Variants of a nanobody against phosphoribosyl-ATP pyrophosphatase

The target was phosphoribosyl-ATP pyrophosphatase: MNNTLERLATLLEERKNADPQHSYVAHLYQAGQDKILKKLGEEAIETILAAKSRESDAIIYETADLWFHSLVMLAESGLRPEQVLSELERRFGLSGLEEKANRG

The starting nanobody, numbered sequentially and not by an antibody scheme, was: EVQLVESGGGLVQPGRSLTLSCAASGFISSFYQVGWYRQAPGKQRELVAAIKRRRTEYADSVKGRFTISRDNAKNSIYLQMNSLRPEDTALYYCAAIRSFYSTDFYWGQGTQVTVSS

Computed backbone of the complex, before any changes:
Amino acid sequence: MNNTLERLATLLEERKNADPQHSYVAHLYQAGQDKILKKLGEEAIETILAAKSRESDAIIYETADLWFHSLVMLAESGLRPEQVLSELERRFGLSGLEEKANRG
Amino acid sequence: EVQLVESGGGLVQPGRSLTLSCAASGFISSFYQVGWYRQAPGKQRELVAAIKRRRTEYADSVKGRFTISRDNAKNSIYLQMNSLRPEDTALYYCAAIRSFYSTDFYWGQGTQVTVSS
């Protein structure tokens, strides 16, 4: 699987037009930003609790759920995960001097 | 395809109890979320209670009165409703979400609960 985040972002965009009674994500979009943000916060707490439990499958499960709802938040704001990955990549390998040189 | 069949609704007096049951096709233990929603006449369908992995969530209006549970061996979901009130009158739906990225929301046919004197 070479780009799970890109595939998820595309799916989440498609779900903006789906029937809220048949799509969890469409239901969240219909409920609005405050509901999406509340759900994201809840999943963050559950991820912390899973980490405290030291159960590997619970940690992976809740982390995936947190990432998924983060992607929903991005999609609701018109953003895509590639933009977040670009910011992380900037922190890894680009210096201010290196970035200036590339812009020239 | 997931099929959900509710039972246990009926007419009851305020203060009494009911247990709703939902029989599911497929392994409910593998679902992202299972739960109960309700819809009163003229109102939007609202969450009553849900199970996600090992956690439960309840609408504020039913906390302390309703308890959701599941029996993975029987592939069934239950809603114990105690101290019923007239405002609990609604069509109650069993619901399931199978996975994240499929985002399939499955519903039963509904079972009517009417709470009145």

All structures and changes in binding described here were computed, not measured.

Trial 1 was a quick pass on p.Ile97Thr, which was predicted to hurt binding. In the parent, the best design so far, Ile97 of CDR3 lay against target Tyr24. The variant could not be placed on the target with confidence, so its contacts were unknown. A smaller, more polar threonine plausibly offered the aromatic ring less hydrophobic surface. Ile97 stayed.

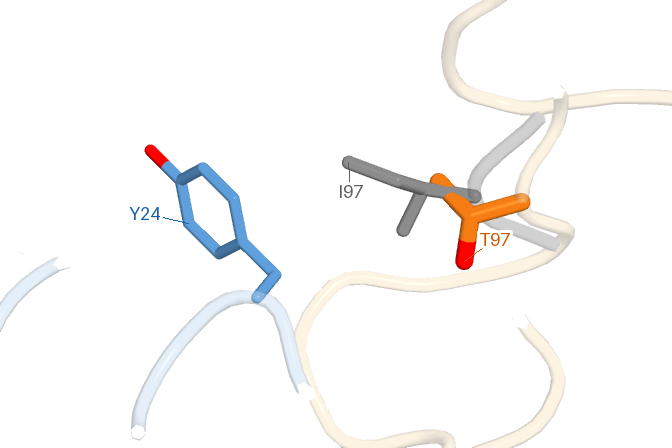
The p.Ile97Thr edit beside target Tyr24, with the old side chain in gray, the new one in orange and the target in blue. Each close-up shows one of several predicted models, with close polar atoms joined by dashes; only those that persist from model to model count as bonds in the text.

Trial 2 concerned p.Tyr32Val in CDR1 and p.Arg53Phe in CDR2, and predicted binding was about the same as the parent's. Tyr32 had rested on target Tyr24 and Asp65 and hydrogen-bonded to the latter, whereas valine only grazed target Tyr61. Phe53 covered target Ala58 and Tyr61, as arginine had. Binder Arg54 and Arg55 gained salt bridges to target Asp57 and Asp65, respectively, while binder Glu57 came near the like charge of target Glu43. Gains and losses may have cancelled. Neither edit was kept.

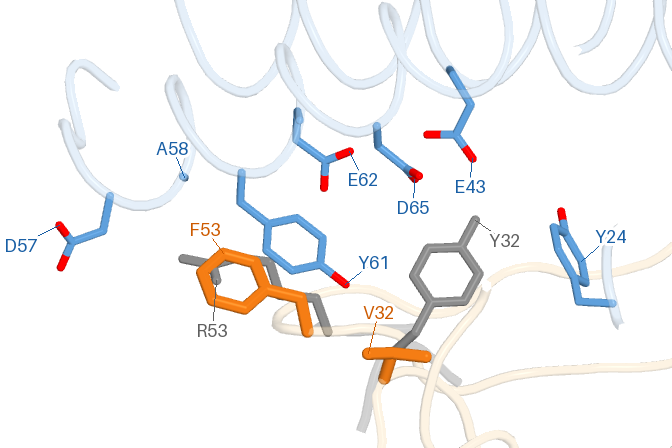
The p.Arg53Phe and p.Tyr32Val edits among target Tyr24, Ala58, Tyr61 and Asp65.

In trial 3, the variant with p.Arg53Tyr and p.Tyr101Ile outperformed the parent in predicted binding. Tyr53 preserved the packing against target Ala58 and Tyr61 and added a hydrogen bond to the Ala58 backbone, a combination suited to a ring bearing a hydroxyl. In CDR3, Tyr101 had leaned on target Leu8, while isoleucine only brushed Leu8 and Leu11. Salt bridges formed from binder Arg55 to target Asp65 and from binder Asp104 to target Arg15, and binder Phe105 lost its packing with target Gln21. The edits' contributions could not be separated, and both were carried forward.

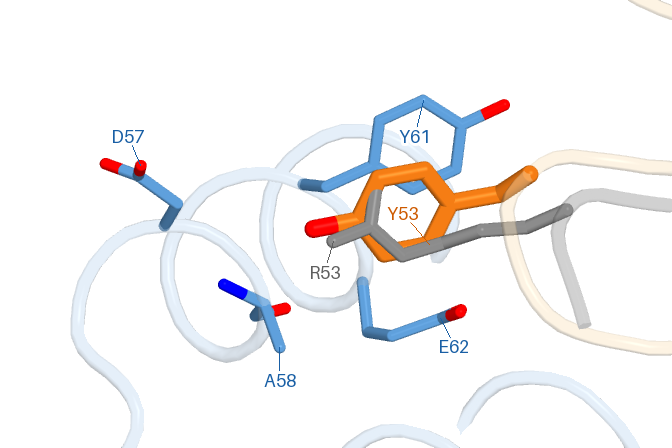
The p.Arg53Tyr edit with target Asp57, Ala58, Tyr61 and Glu62.

Taken alone in trial 4, p.Arg55Ser gave a variant expected to bind about as tightly as the parent. Arg55 of CDR2 had formed salt bridges with target Glu43, Glu46, Glu62 and Asp65. Serine scarcely reached Glu46, and binder Arg54 settled against target Ala58. The contacts did not explain why losing these charge pairs cost so little, although salt bridges often repay little more than the cost of shedding their water. The parent kept Arg55.

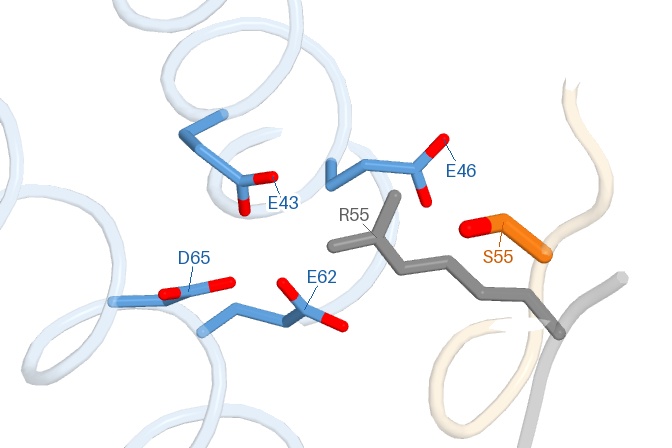
The p.Arg55Ser edit facing target Glu43, Glu46, Glu62 and Asp65.

In trial 5, the p.Phe105Thr form of the binder was predicted to grip the target more tightly. Phe105 of CDR3 had spread over target His22, Ser23, Tyr24 and His27. Threonine packed only against His22, keeping the existing main-chain hydrogen bond and adding another to that residue's backbone. Binder Tyr32 and Phe100 gained packing with target Tyr24, and binder Ile101 with target Phe68, though binder Asp104 lost its salt bridge to target Arg15. A small polar residue may have suited this target loop and let the rest of the binder sit closer. This variant became the parent.

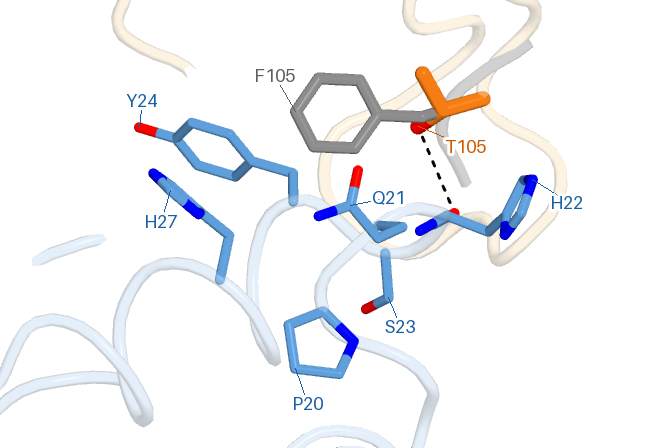
The p.Phe105Thr edit along target Gln21, His22, Ser23, Tyr24 and His27.

Trial 6 predicted that if p.Phe100His and p.Ser102Val were made in CDR3, binding would be severely compromised. Phe100 had lain against target Tyr24 and Phe68, while Ser102 had only skimmed target Arg15 and the stretch from His22 to Tyr24. No reliable arrangement of the complex emerged. Histidine may have been too polar for the aromatic patch, but the valine could also have been responsible. Both edits were dropped.

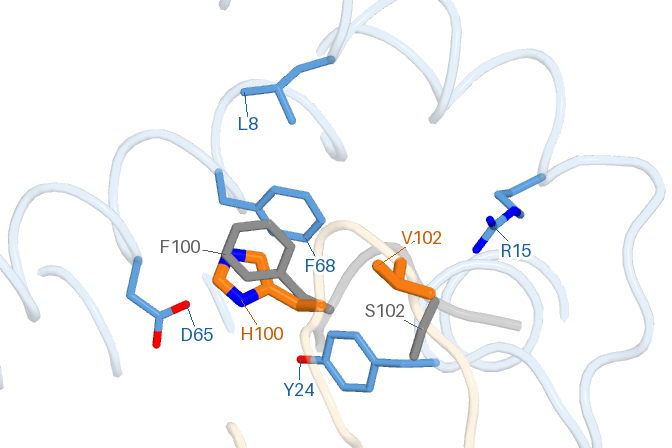
The p.Phe100His and p.Ser102Val edits near target Arg15, Tyr24 and Phe68.

In trial 7, the variant with p.Tyr32Thr and p.Phe100Glu fell far below the parent in computed binding. Both original rings had touched target Tyr24, with Tyr32 also bonding to target Asp65 and Phe100 reaching target Phe68. The new complex was too uncertain for contacts to be read. Burying a carboxylate beside aromatic rings and an aspartate would probably be costly, though this could not be separated from the loss of the tyrosine. The parent stood.

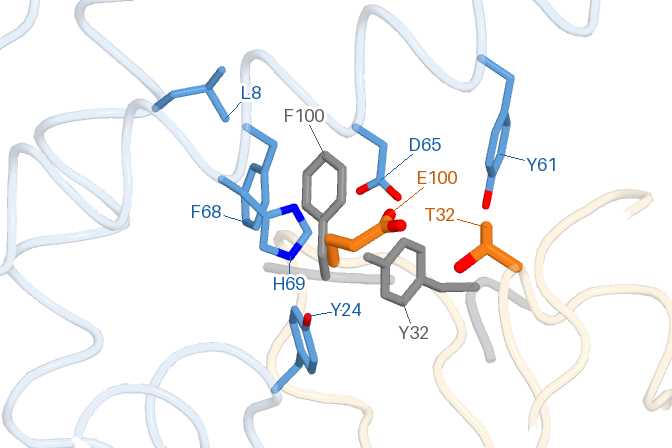
The p.Phe100Glu and p.Tyr32Thr edits with target Tyr24, Tyr61, Asp65 and Phe68.

Trial 8 concerned p.Phe100Met, and this binder was modelled as binding more tightly than the parent. Methionine met target Tyr24 and Phe68 just as phenylalanine had, and binder Tyr32 lost its packing against target Asp65, so the contacts alone did not account for the gain. A flexible nonpolar chain may have fitted the patch more easily than a bulky ring. Met100 was carried forward.

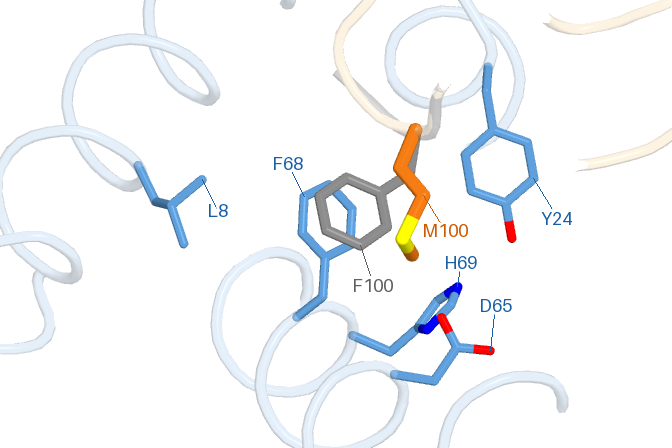
The p.Phe100Met edit beside target Tyr24, Asp65 and Phe68.

In trial 9, the variant with p.Ser102Asn and p.Thr103His, both in CDR3, underperformed the parent in predicted binding. Asn102 remained at the fringe of the interface, like serine. His103 kept threonine's contact with target Arg15 and extended to Ala18. Binder Tyr32 and Ile101 gained packing with target Asp65 and Leu12, respectively, but binder Thr105 lost its extra hydrogen bond to the target His22 backbone. The larger residues may have nudged CDR3 out of alignment there. Neither was retained.

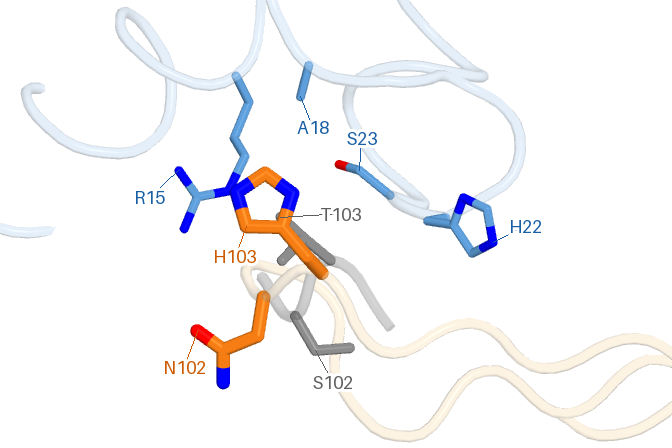
The p.Thr103His and p.Ser102Asn edits near target Arg15, Ala18, His22 and Ser23.

Taken together in trial 10, p.Ser102Asn and p.Asp104His gave a variant expected to bind far less tightly than the parent. Asp104 of CDR3 had paired backbone to backbone with target His22, which His104 hardly touched. Asn102 made only glancing contact with target Arg15. Binder Met100 also came away from target Tyr24, and binder Ile101 from target Phe68, suggesting a disturbance that spread along CDR3. Neither edit was tested alone, and both were discarded.

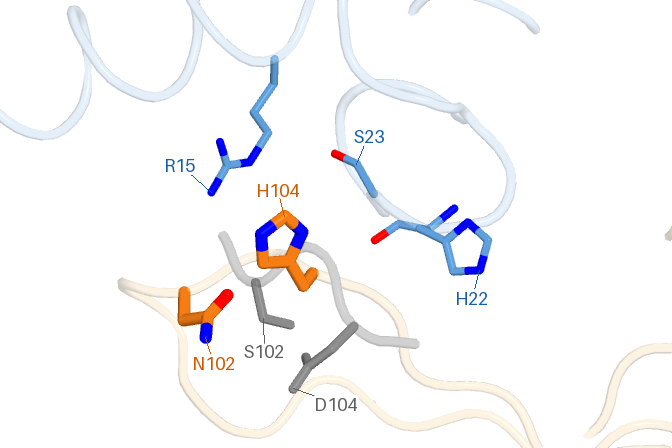
The p.Ser102Asn and p.Asp104His edits with target Arg15, His22 and Ser23.

In trial 11, the form carrying p.Tyr32Asn and p.Met100Tyr was predicted to grip the target much less tightly. In the parent, both positions had rested on target Tyr24, and Met100 also on target Phe68. The variant had no dependable placement. Asparagine may have supplied too little nonpolar surface, or the new tyrosine too much bulk and a hydroxyl that was hard to bury. The parent was unchanged.

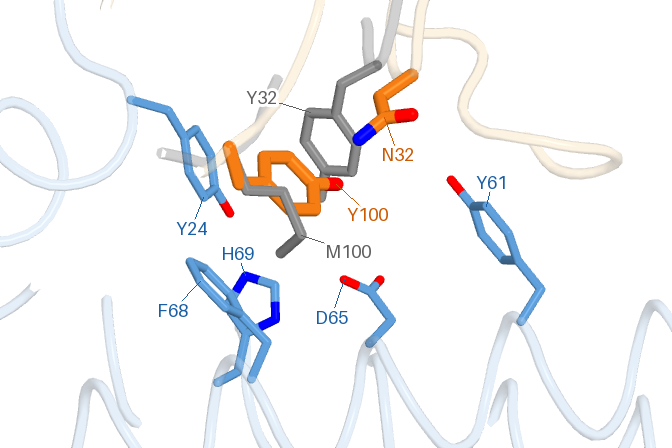
The p.Met100Tyr and p.Tyr32Asn edits among target Tyr24, Tyr61, Asp65 and Phe68.

Trial 12 predicted that if p.Thr103Tyr were made, binding would be greatly weakened. Threonine had packed against target Arg15 alone. Tyrosine also reached target Ala18, His22 and Ser23 and hydrogen-bonded to the Asp19 backbone, but binder Asp104 lost its main-chain bond to target His22. As in trial 9, a ring at binder position 103 came with more contacts and a lost bond to His22, suggesting that the backbone pairing mattered more than added surface. Thr103 stayed.

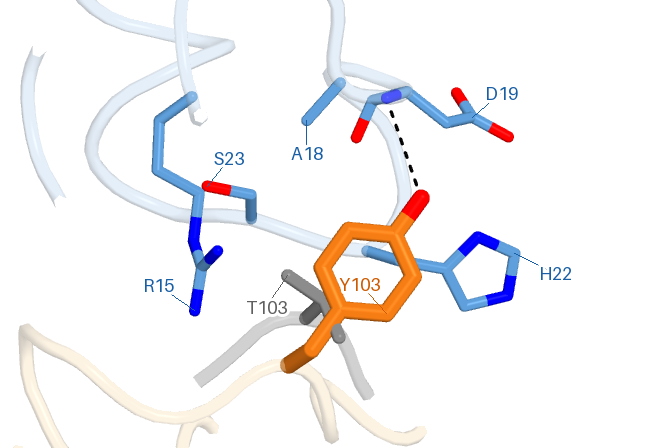
The p.Thr103Tyr edit beside target Arg15, Ala18, Asp19, His22 and Ser23.

Trial 13, a quick pass on p.Thr105His, showed a drop in predicted binding. Histidine still lay against target His22 and kept the main-chain hydrogen bond, but threonine's additional bond disappeared, as did the backbone pairing of binder Asp104 with His22. With both phenylalanine and histidine faring worse than threonine, the position appeared to prefer a compact hydrogen-bonding side chain to a ring. Thr105 was retained.

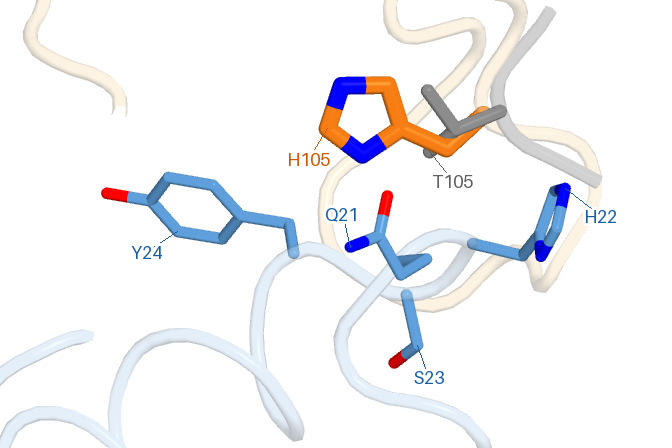
The p.Thr105His edit along target Gln21, His22, Ser23 and Tyr24.

Trial 14 concerned p.Lys52Gln and p.Met100Pro, and this binder was computed to bind more tightly than the parent. Lys52 of CDR2 had formed salt bridges with target Glu43 and Asp65 but sat near the positive charge of target Lys39. Neutral glutamine avoided that repulsion and hydrogen-bonded to target Tyr61 and Asp65. Pro100 maintained the contacts with target Tyr24 and Phe68, and binder Tyr32 regained packing against target Asp65. Charge relief, a stiffer CDR3 or both could have helped. Both edits entered the parent.

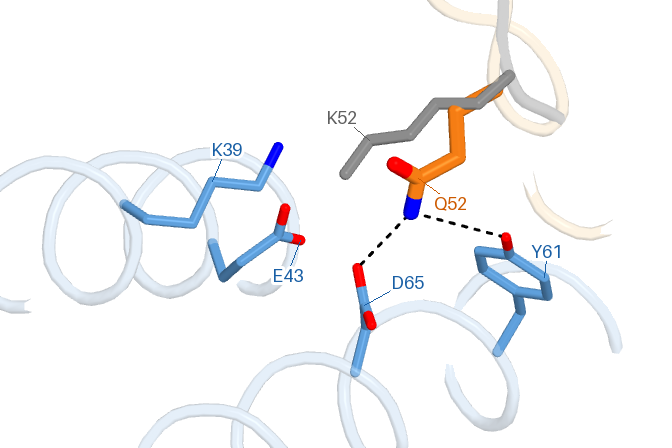
The p.Lys52Gln edit among target Lys39, Glu43, Tyr61 and Asp65.

In trial 15, the variant with p.Tyr32Leu and p.Tyr53Asn underperformed the parent in predicted binding by a wide margin. Each tyrosine had combined packing with a hydrogen bond, Tyr32 at target Tyr24 and Asp65, and Tyr53 at target Ala58 and Tyr61. The variant's position on the target was uncertain. Leucine lacks the hydroxyl and asparagine the broad ring, and either loss might have mattered. Both tyrosines stayed.

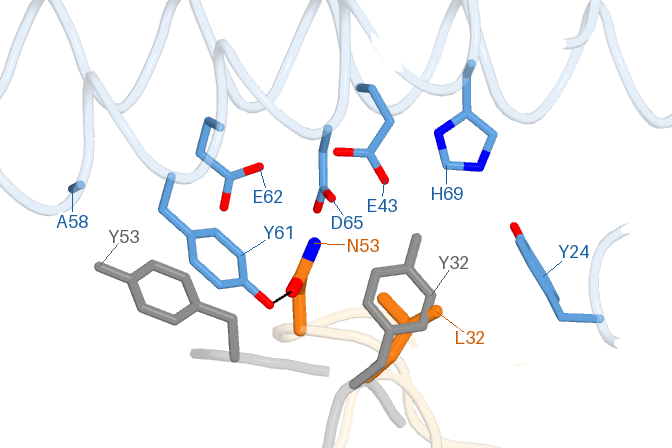
The p.Tyr53Asn and p.Tyr32Leu edits with target Tyr24, Ala58, Tyr61 and Asp65.

Taken together in trial 16, p.Tyr32His and p.Thr105Asn gave a variant expected to bind far more loosely than the parent. His32 only brushed target Tyr61 and Asp65, giving up tyrosine's packing with target Tyr24 and its hydrogen bond to Asp65. Asn105 still touched target His22 and hydrogen-bonded to it. The contacts pointed more toward binder position 32, but the paired edits left that an inference. Neither was kept.

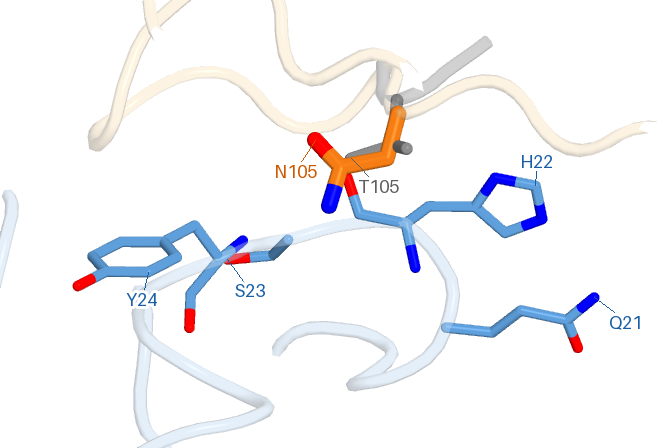
The p.Thr105Asn edit beside target Gln21, His22, Ser23 and Tyr24.

The best design overall came from trial 14 and differed from the start by p.Lys52Gln, p.Arg53Tyr, p.Phe100Pro, p.Tyr101Ile and p.Phe105Thr. Its predicted binding was far better than the starting design's, and its interface was modelled with confidence. Its sequence was: EVQLVESGGGLVQPGRSLTLSCAASGFISSFYQVGWYRQAPGKQRELVAAIQYRRTEYADSVKGRFTISRDNAKNSIYLQMNSLRPEDTALYYCAAIRSPISTDTYWGQGTQVTVSS

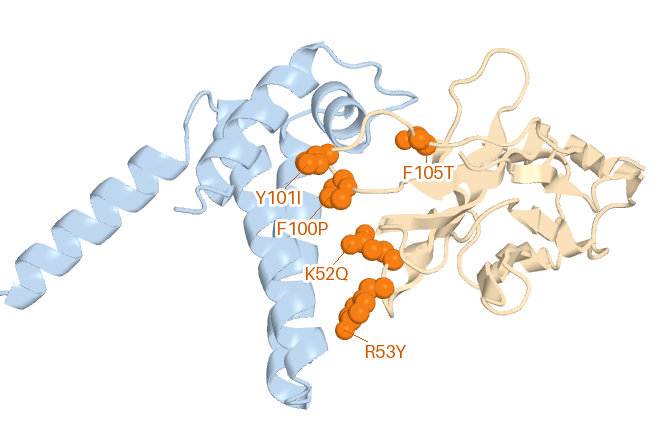
The whole final complex, with the target in pale blue, the binder in pale orange and the side chains that differ from the start as orange spheres.

Overall, the predictions favored a binder that covered target Tyr24 and Phe68 with nonpolar CDR3 side chains, here Ile97, Pro100 and Ile101. At binder position 100, methionine surpassed phenylalanine and proline belonged to the best design, while histidine, glutamate and tyrosine appeared only in pairs of edits that fared far worse. They also favored backbone pairing of binder positions 104 and 105 with target His22, supported by compact threonines at 103 and 105.

On the helix bearing target Ala58, Tyr61 and Asp65, the favored binder residues were uncharged hydrogen-bond partners: Tyr32, Gln52 and Tyr53. Tyr32 was never replaced alone, but every variant lacking it fell sharply except the one with Val32 and Phe53. The salt bridges of binder Arg55 appeared dispensable. The predictions argued against polar replacements facing the aromatic patch, rings at binder positions 103 and 105, and new contacts gained at the expense of hydrogen bonds to the target His22 backbone.